# Side-chain changes in a minibinder against a Stenotrophomonas TonB domain protein

A phenylalanine flanked by glutamate and glutamine marks the last strand of the target, a TonB C-terminal domain-containing protein from Stenotrophomonas. This strand and the neighboring helices form the site for a 72-residue minibinder. All structures and binding effects described here are computed estimates that await experimental testing.

Target sequence: MLWMVMMAQAVAGDAGYPQAHAWAQRDEASLEPAAYTAMVDSMSEVGGAAFKRCMPTPAPQTLAAFTVVLQLDAQGRVVRTWREGEEAVARCVDAGFAGKTLFVPPKAPFYAAFEFQVEP

Starting binder: GEAYTLFDIFYRPFKSKEELEEMLKPYGIPEEEIEEAKKYPKVVLKIVKRFDLDGDLVDEDVEIIFEDDDDQ

Co-folded model of the target and the binder:
């Protein structure tokens, strides 16, 4: 059936942020508890370090929430990102994930979302 | 504002009470709070990492959110 072959899902090269975010939700929900903790800890460490490098001096009075979705390879390296958020800090943090190593995922590609919210 | 808060929010329902306990153990949640959470049909963890203006991690917390129901 030729038409079933054409029922291809979006591949990573064509995916936009909404699809990548949905993939992250699926993959994160599939993790066993210890792996989920490893994911959270590694994202917080790498994302927090990027946030520290990216915060301007003086710090802005406001900062909008943003999200970066990460595509990890079999070794846990970030090979691609998608971002929702257009402020300078968001763009800088997004770039700061490039090439970083997180946790070793149970499959590849693995998608994870780094969500940044700001308390007023 | 003196600090910024980063949320990585887990919206995954737990498959069993054992899984819930295993997820909460590393966060140091008191045993009595874990046992109380086991009584609810749905719980969501909200993991909060807080950073100061210099970008340093200054706090980590876990909030257990009980999804009720419902209904009344």
């Amino acid at each position: 059936m030729l038409w079933m072959v054409m029922m291809a899902q979006a591949v990573a090269g064509d995916a936009g942020y909404p699809q990548a975010h949905a993939w992250a939700q699926r993959d994160e929900a599939s993790l066993e508890p210890a792996a989920y903790t490893a994911m959270v800890d590694s994202m917080s460490e790498v994302g927090g370090a990027a946030f520290k490098r990216c915060m301007p001096t003086p710090a802005p009075q406001t900062l909008a929430a943003f999200t970066v979705v990460l595509q990890l390879d079999a070794q846990g390296r970030v090979v691609r990102t998608w971002r929702e958020g257009e402020e300078a800090v968001a763009r800088c943090v997004d770039a700061g994930f490039a090439g970083k190593t997180l946790f070793v995922p149970p499959k590849a590609p693995f998608y994870a979302a780094f969500e940044f919210q700001v308390e007023p | 504002g003196e600090a910024y808060t980063l949320f990585d929010i887990f919206y995954r329902p737990f498959k069993s009470k054992e899984e819930l306990e295993e997820m909460l153990k590393p966060y140091g949640i008191p045993e009595e709070e874990i046992e109380e959470a086991k009584k609810y049909p749905k719980v969501v963890l909200k993991i909060v990492k807080r950073f100061d203006l210099d970008g340093d991690l200054v706090d980590e917390d876990v909030e257990i959110i009980f999804e009720d129901d419902d209904d009344q």

Each round mutates the current lead, the best design so far. Target residues are labeled as such, and all others belong to the binder.

## Round 1: F7E, I47N and G55D

Predicted binding after F7E, I47N and G55D is far worse than that of the starting design. Originally, F7 in the first strand rests on target Q117 and E119, I47 in the second strand meets target V40, and loop residue G55 grazes the target. The variant cannot be placed reliably, so its contacts are unknown. Lost hydrophobic packing may contribute.

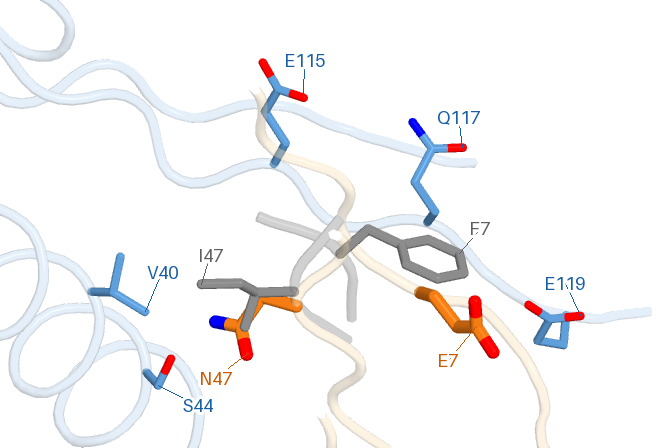
F7E and I47N, overlaid on the earlier pose near target V40, Q117 and E119, with old side chains gray, new ones orange and target residues blue. Only one of the repeated predictions is pictured each time, with dashes for its possible hydrogen bonds; only those that persist from model to model count as bonds in the text.

## Round 2: Y4T

Y4T is worth a look, because it scarcely moves predicted binding. The loop tyrosine lies against target F51, M55, L63 and V118, whereas threonine meets target E119. The pose shifts and F7 reaches target M43 and S44, which may offset the loss of the ring. The starting design remains the current lead.

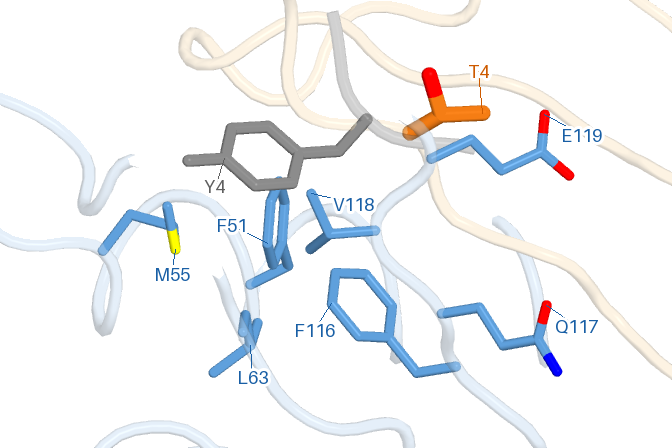
Y4T beside target F51, M55, V118 and E119.

## Round 3: R12Y

R12Y, in the first strand, has a neutral influence on modelled binding. Arginine hydrogen-bonds to the backbone of target A29, while tyrosine only brushes target L31 and P33. That bond seems dispensable here, or is balanced by a new contact between I47 and target Y36. Arginine is retained.

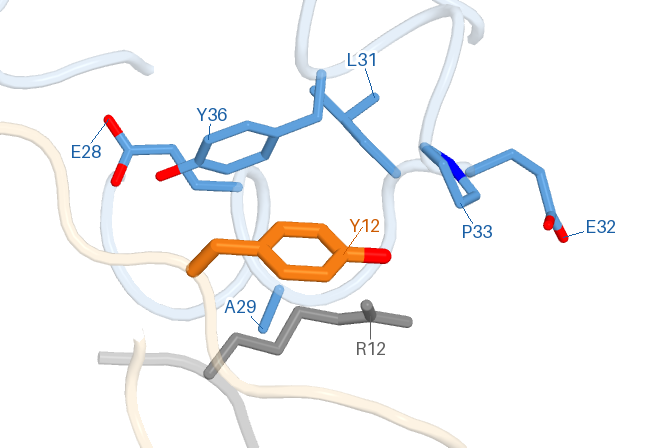
R12Y near target A29, L31 and P33.

## Round 4: F7N, E19D and P26Y

Where F7N, E19D and P26Y are made, predicted affinity climbs sharply. Phenylalanine simply leans on target Q117 and E119, whereas N7 pairs backbone to backbone with the former and hydrogen-bonds to the latter, a fitting arrangement for a polar strand surface. In the first helix, the shorter D19 withdraws from target P33. Y26 covers target P33 and A34, where proline had no lasting contact, and its neighbor Y27 gains a hydrogen bond to target T37. The gain cannot be assigned to one mutation, and all three are carried forward.

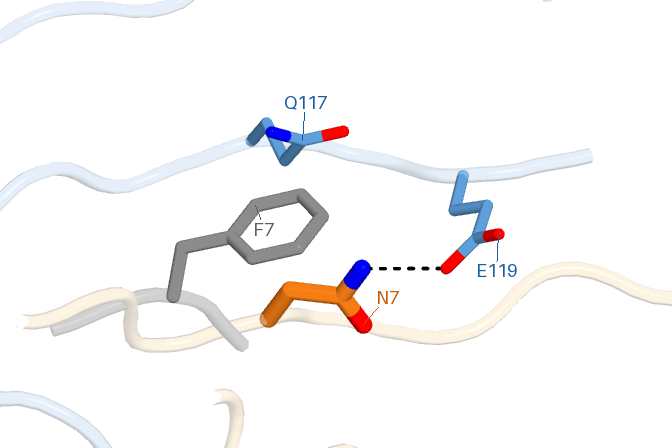
F7N beside target Q117 and E119, with the old binder overlaid on the new pose.

## Round 5: I9Q, M23Q and K49L

Taken together, I9Q, M23Q and K49L appear to strongly disfavor computed binding. Position 9 loses its backbone pairing with target E115, helical position 23 loses target Y36, and leucine in the second strand cannot keep the salt bridge from K49 to target D41. Any of these losses could matter, and the set is dropped.

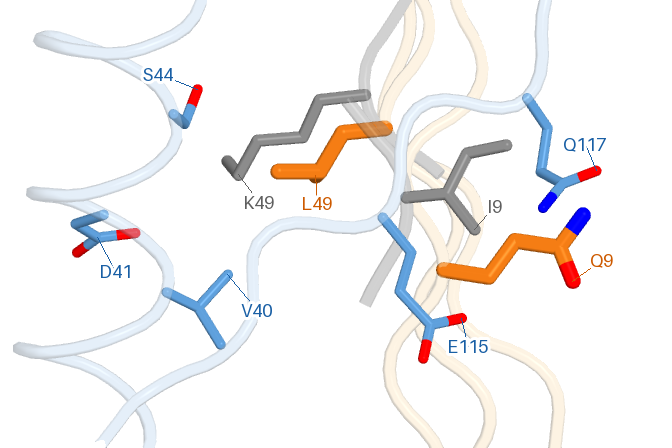
I9Q and K49L with target D41, S44, E115 and Q117.

## Round 6: Y4I

Predicted binding after Y4I is better than that of the current lead. Tyrosine by now hydrogen-bonds to target Q61 and touches target V118 and P120, while isoleucine keeps only packing against target Q61. These reduced contacts do not explain the improvement. Y4I is carried forward.

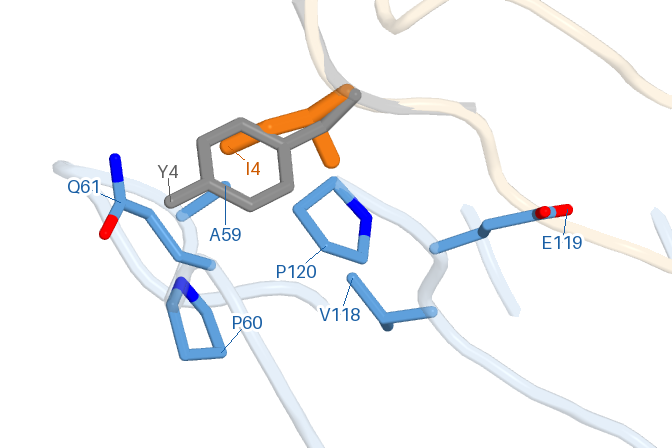
Y4I among target Q61, V118 and P120.

## Round 7: M23F

M23F deserves attention because it severely impairs predicted binding. Both side chains sit against target P33 and Y36, but D8, Y11 and P13 lose contact with target F116, E115 and Q25, respectively. A rigid ring may fit less readily than flexible methionine, disturbing the interface farther away. Methionine stays.

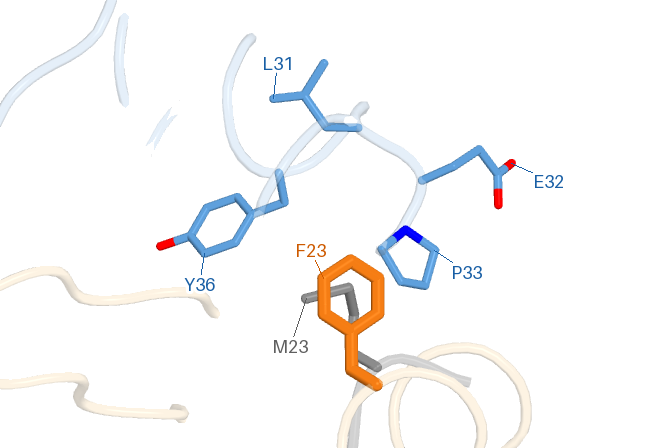
M23F against target P33 and Y36.

## Round 8: T5S, N7E and V44Y

T5S, N7E and V44Y, within the binder's strands, disfavor modelled binding. Positions 5 and 7 keep their backbone bonds to the target strand, and position 44 has no stable target contact before or after. E7 puts a negative charge near target E119, making repulsion a plausible but unisolated cause. None is kept.

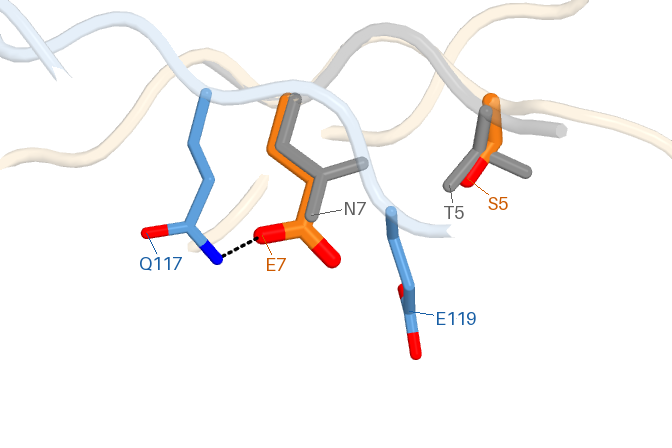
N7E and T5S alongside target Q117 and E119.

## Round 9: K15Q

Where K15Q is made, predicted affinity falls steeply. The loop lysine only skims target A29 and S30, and glutamine makes no persistent contact, so local packing explains little. Elsewhere, Y26 gains target T37 and D41, while L6, Y11 and P13 lose contacts, suggesting an indirect effect. Lysine is retained.

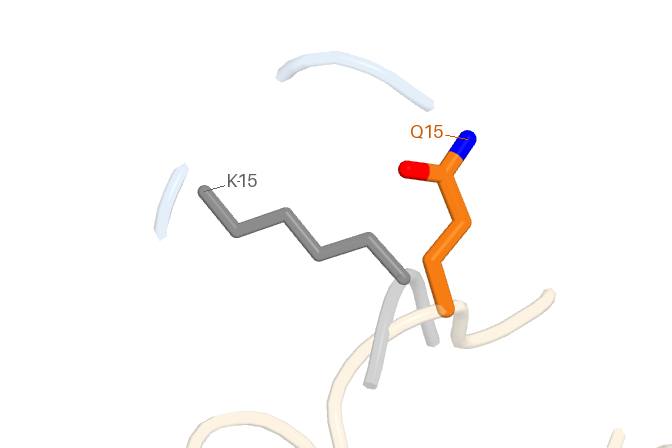
K15Q, with the old binder overlaid on the new pose and no target residue near enough to draw.

## Round 10: L6D

Taken on its own, L6D appears to disfavor computed binding. Leucine extends from the first strand to target F51, K52 and M55, whereas aspartate reaches only target F51. A short, charged side chain probably suits this largely hydrophobic patch poorly, since it must shed water to pack there. Leucine stays.

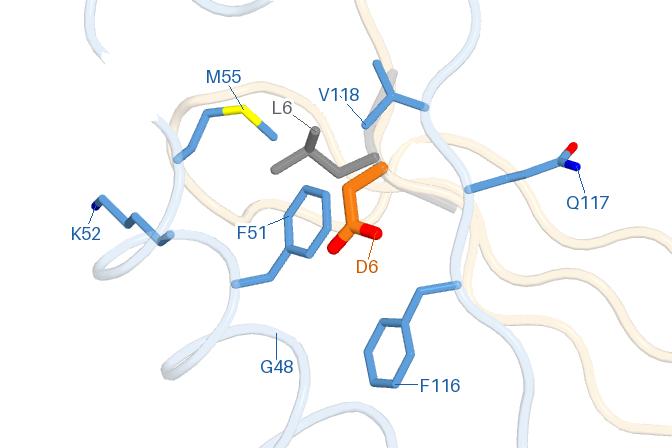
L6D facing target F51, K52 and M55.

## Round 11: E22K

Predicted binding after E22K is on par with that of the current lead. This helical position still touches target P33, and lysine adds a salt bridge to target E32. Such pairs often yield little when water competes for both charges, which may apply here. The mutation is not adopted.

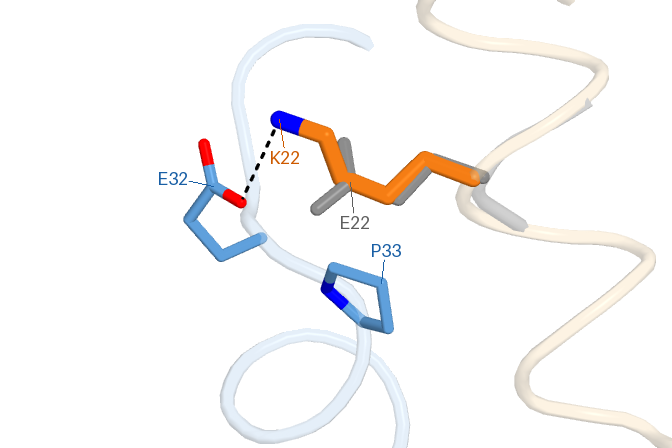
E22K beside target E32 and P33.

## Round 12: D19E

D19E merits a look because it greatly impairs predicted binding. Aspartate hardly reaches target A29, while the longer glutamate meets target P33 and brings its charge close to target E32. The pose shifts, and I4, L6 and D8 lose contacts. Repulsion or the extra length may be responsible. This reversal suggests that E19D contributes to the gain in round 4, and aspartate stays.

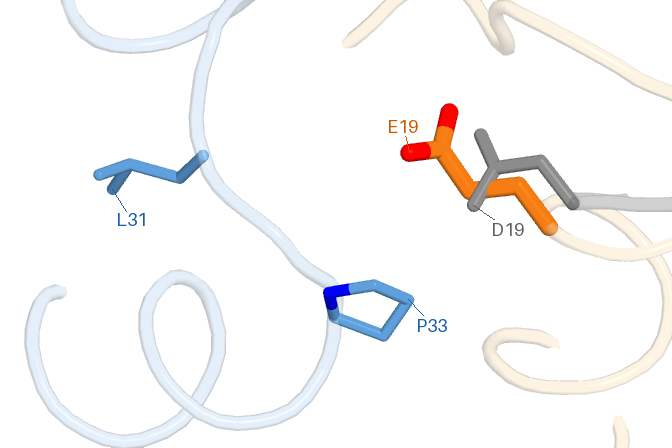
D19E near target L31 and P33, with the old binder overlaid on the new pose.

## Round 13: N7M, D8A and I9H

N7M, D8A and I9H, within the pairing strand, disfavor modelled binding. The backbone bonds survive, but M7 lacks the hydrogen bond to target E119, A8 gives up target S44 and F116, and H9 no longer packs against target E115. Backbone pairing alone thus seems insufficient to preserve the fit. The current lead is unchanged.

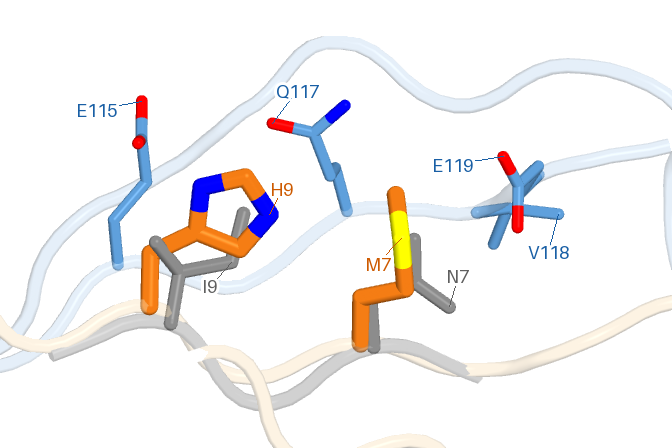
N7M and I9H along target E115, Q117 and E119.

## Round 14: D8I

Where D8I is made, predicted affinity climbs. Aspartate hydrogen-bonds to target S44 and touches target F116. Isoleucine forgoes that bond and packs against both target G47 and F116, while binder F51 gains target S44 and G48. Glycine leaves room on the target helix, and a branched hydrocarbon plausibly fills the space beside the aromatic ring better than a carboxylate. D8I is carried forward.

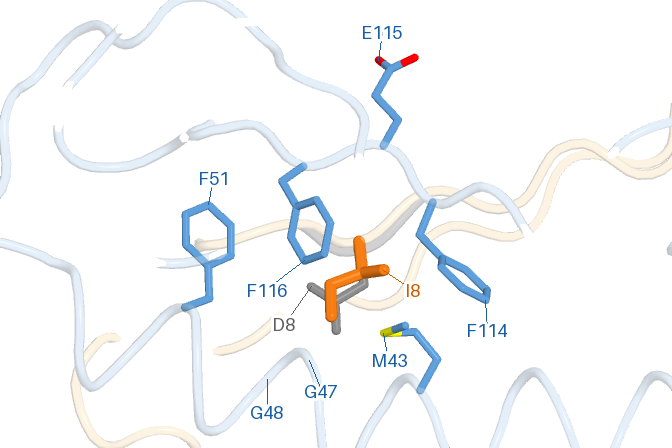
D8I among target M43, G47 and F116.

## Round 15: I9K, E22M and Y26H

Taken together, I9K, E22M and Y26H appear neutral for computed binding. K9 keeps the backbone pairing and adds a hydrogen bond to target Q117, M22 removes a negative charge near target E32, and H26 trades packing on target A34 for a hydrogen bond to target T37. The effects may be small or may cancel, and none of the mutations is kept.

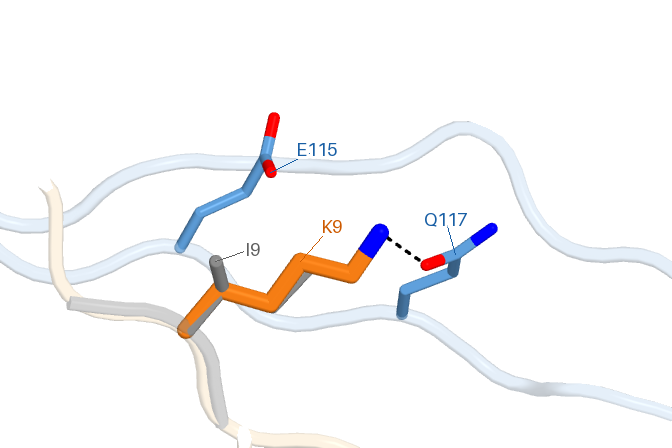
I9K beside target E115 and Q117.

## Round 16: I9V

Predicted binding after I9V is about level with that of the current lead. The smaller valine loses packing against target E115 but keeps the backbone bond to it and still touches target Q117. The main chain may matter more here than the exact side chain. Isoleucine stays.

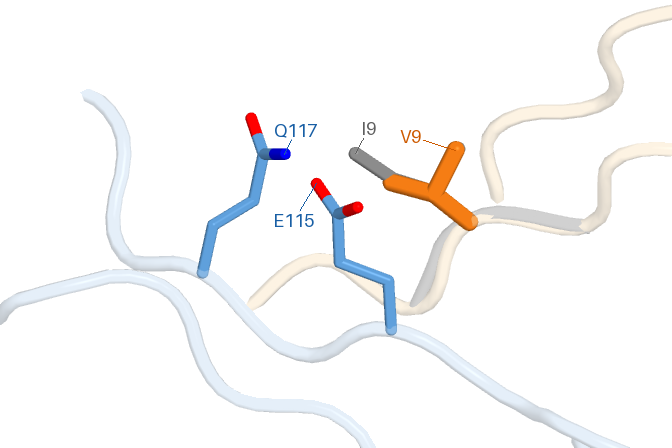
I9V beside target E115 and Q117.

## Round 17: I4S, N7S and D19E

The combination of I4S, N7S and D19E is notable because it severely impairs predicted binding. S4 replaces packing on target V118 and P120 with hydrogen bonds to the target backbone, and S7 keeps its hydrogen bonds but loses packing on target Q117. E19 is suspect after round 12, although here it only grazes target A29, with no evident repulsion. The set is dropped.

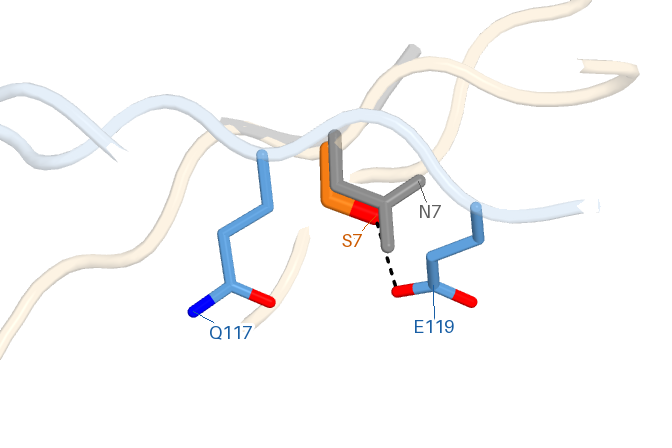
N7S next to target Q117 and E119.

## Round 18: I4M, E22L and R50H

I4M, E22L and R50H, all within the binding region, have a neutral influence on modelled binding. M4 keeps target V118 and exchanges target P120 for Q61. L22 stays on target P33 without placing a charge near target E32, and H50, in the second strand, replaces a salt bridge to target E119 with a hydrogen bond. Gains and losses may balance, and the current lead stands.

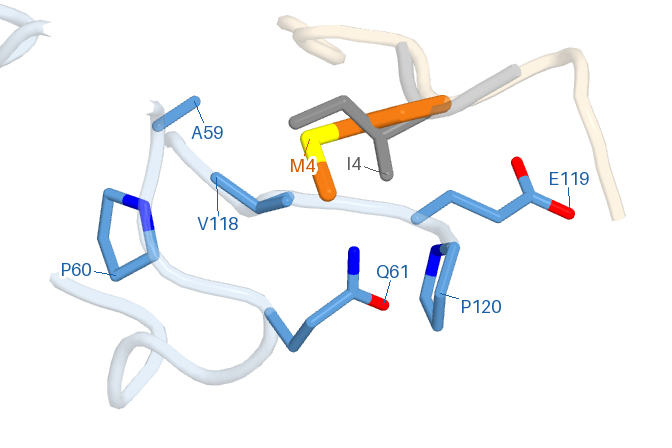
I4M among target Q61, V118 and P120.

## What the predictions favor

The best design is that of round 14, which carries Y4I, F7N, D8I, E19D and P26Y and is predicted to bind far better than the start.

Final binder: GEAITLNIIFYRPFKSKEDLEEMLKYYGIPEEEIEEAKKYPKVVLKIVKRFDLDGDLVDEDVEIIFEDDDDQ

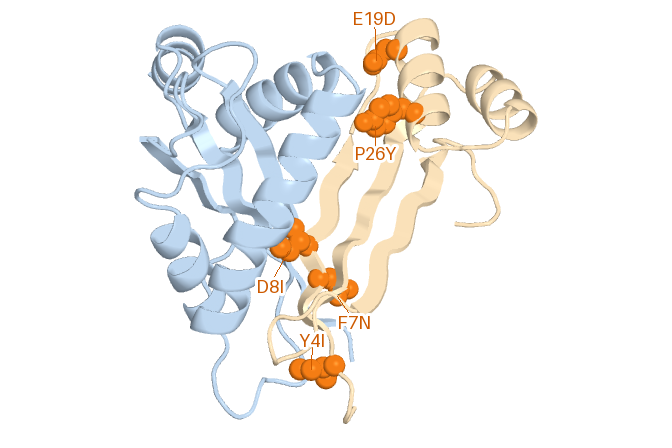
The final complex, with the target pale blue, the binder pale orange and side chains that differ from the start as orange spheres.

The predictions favor a binder strand whose positions 5, 7 and 9 pair through the backbone with target E119, Q117 and E115. The intervening side chains do best as aliphatic groups, with L6 on target F51 and M55 and I8 on target G47 and F116. Aspartate fares worse at both. Isoleucine is preferred to tyrosine at position 4, and position 9 tolerates valine. Asparagine suits position 7, though it is never tested alone.

Along the target helices, F10 and I47 cover target V40, while M23 and Y26 gather around target P33. Here the predictions favor flexible methionine at 23, short aspartate at 19 and lysine at 15, and argue strongly against phenylalanine, glutamate and glutamine at those respective positions. An added salt bridge from position 22 brings no predicted benefit, whereas modest changes at the rim, at 15 and 19, can carry a large predicted cost.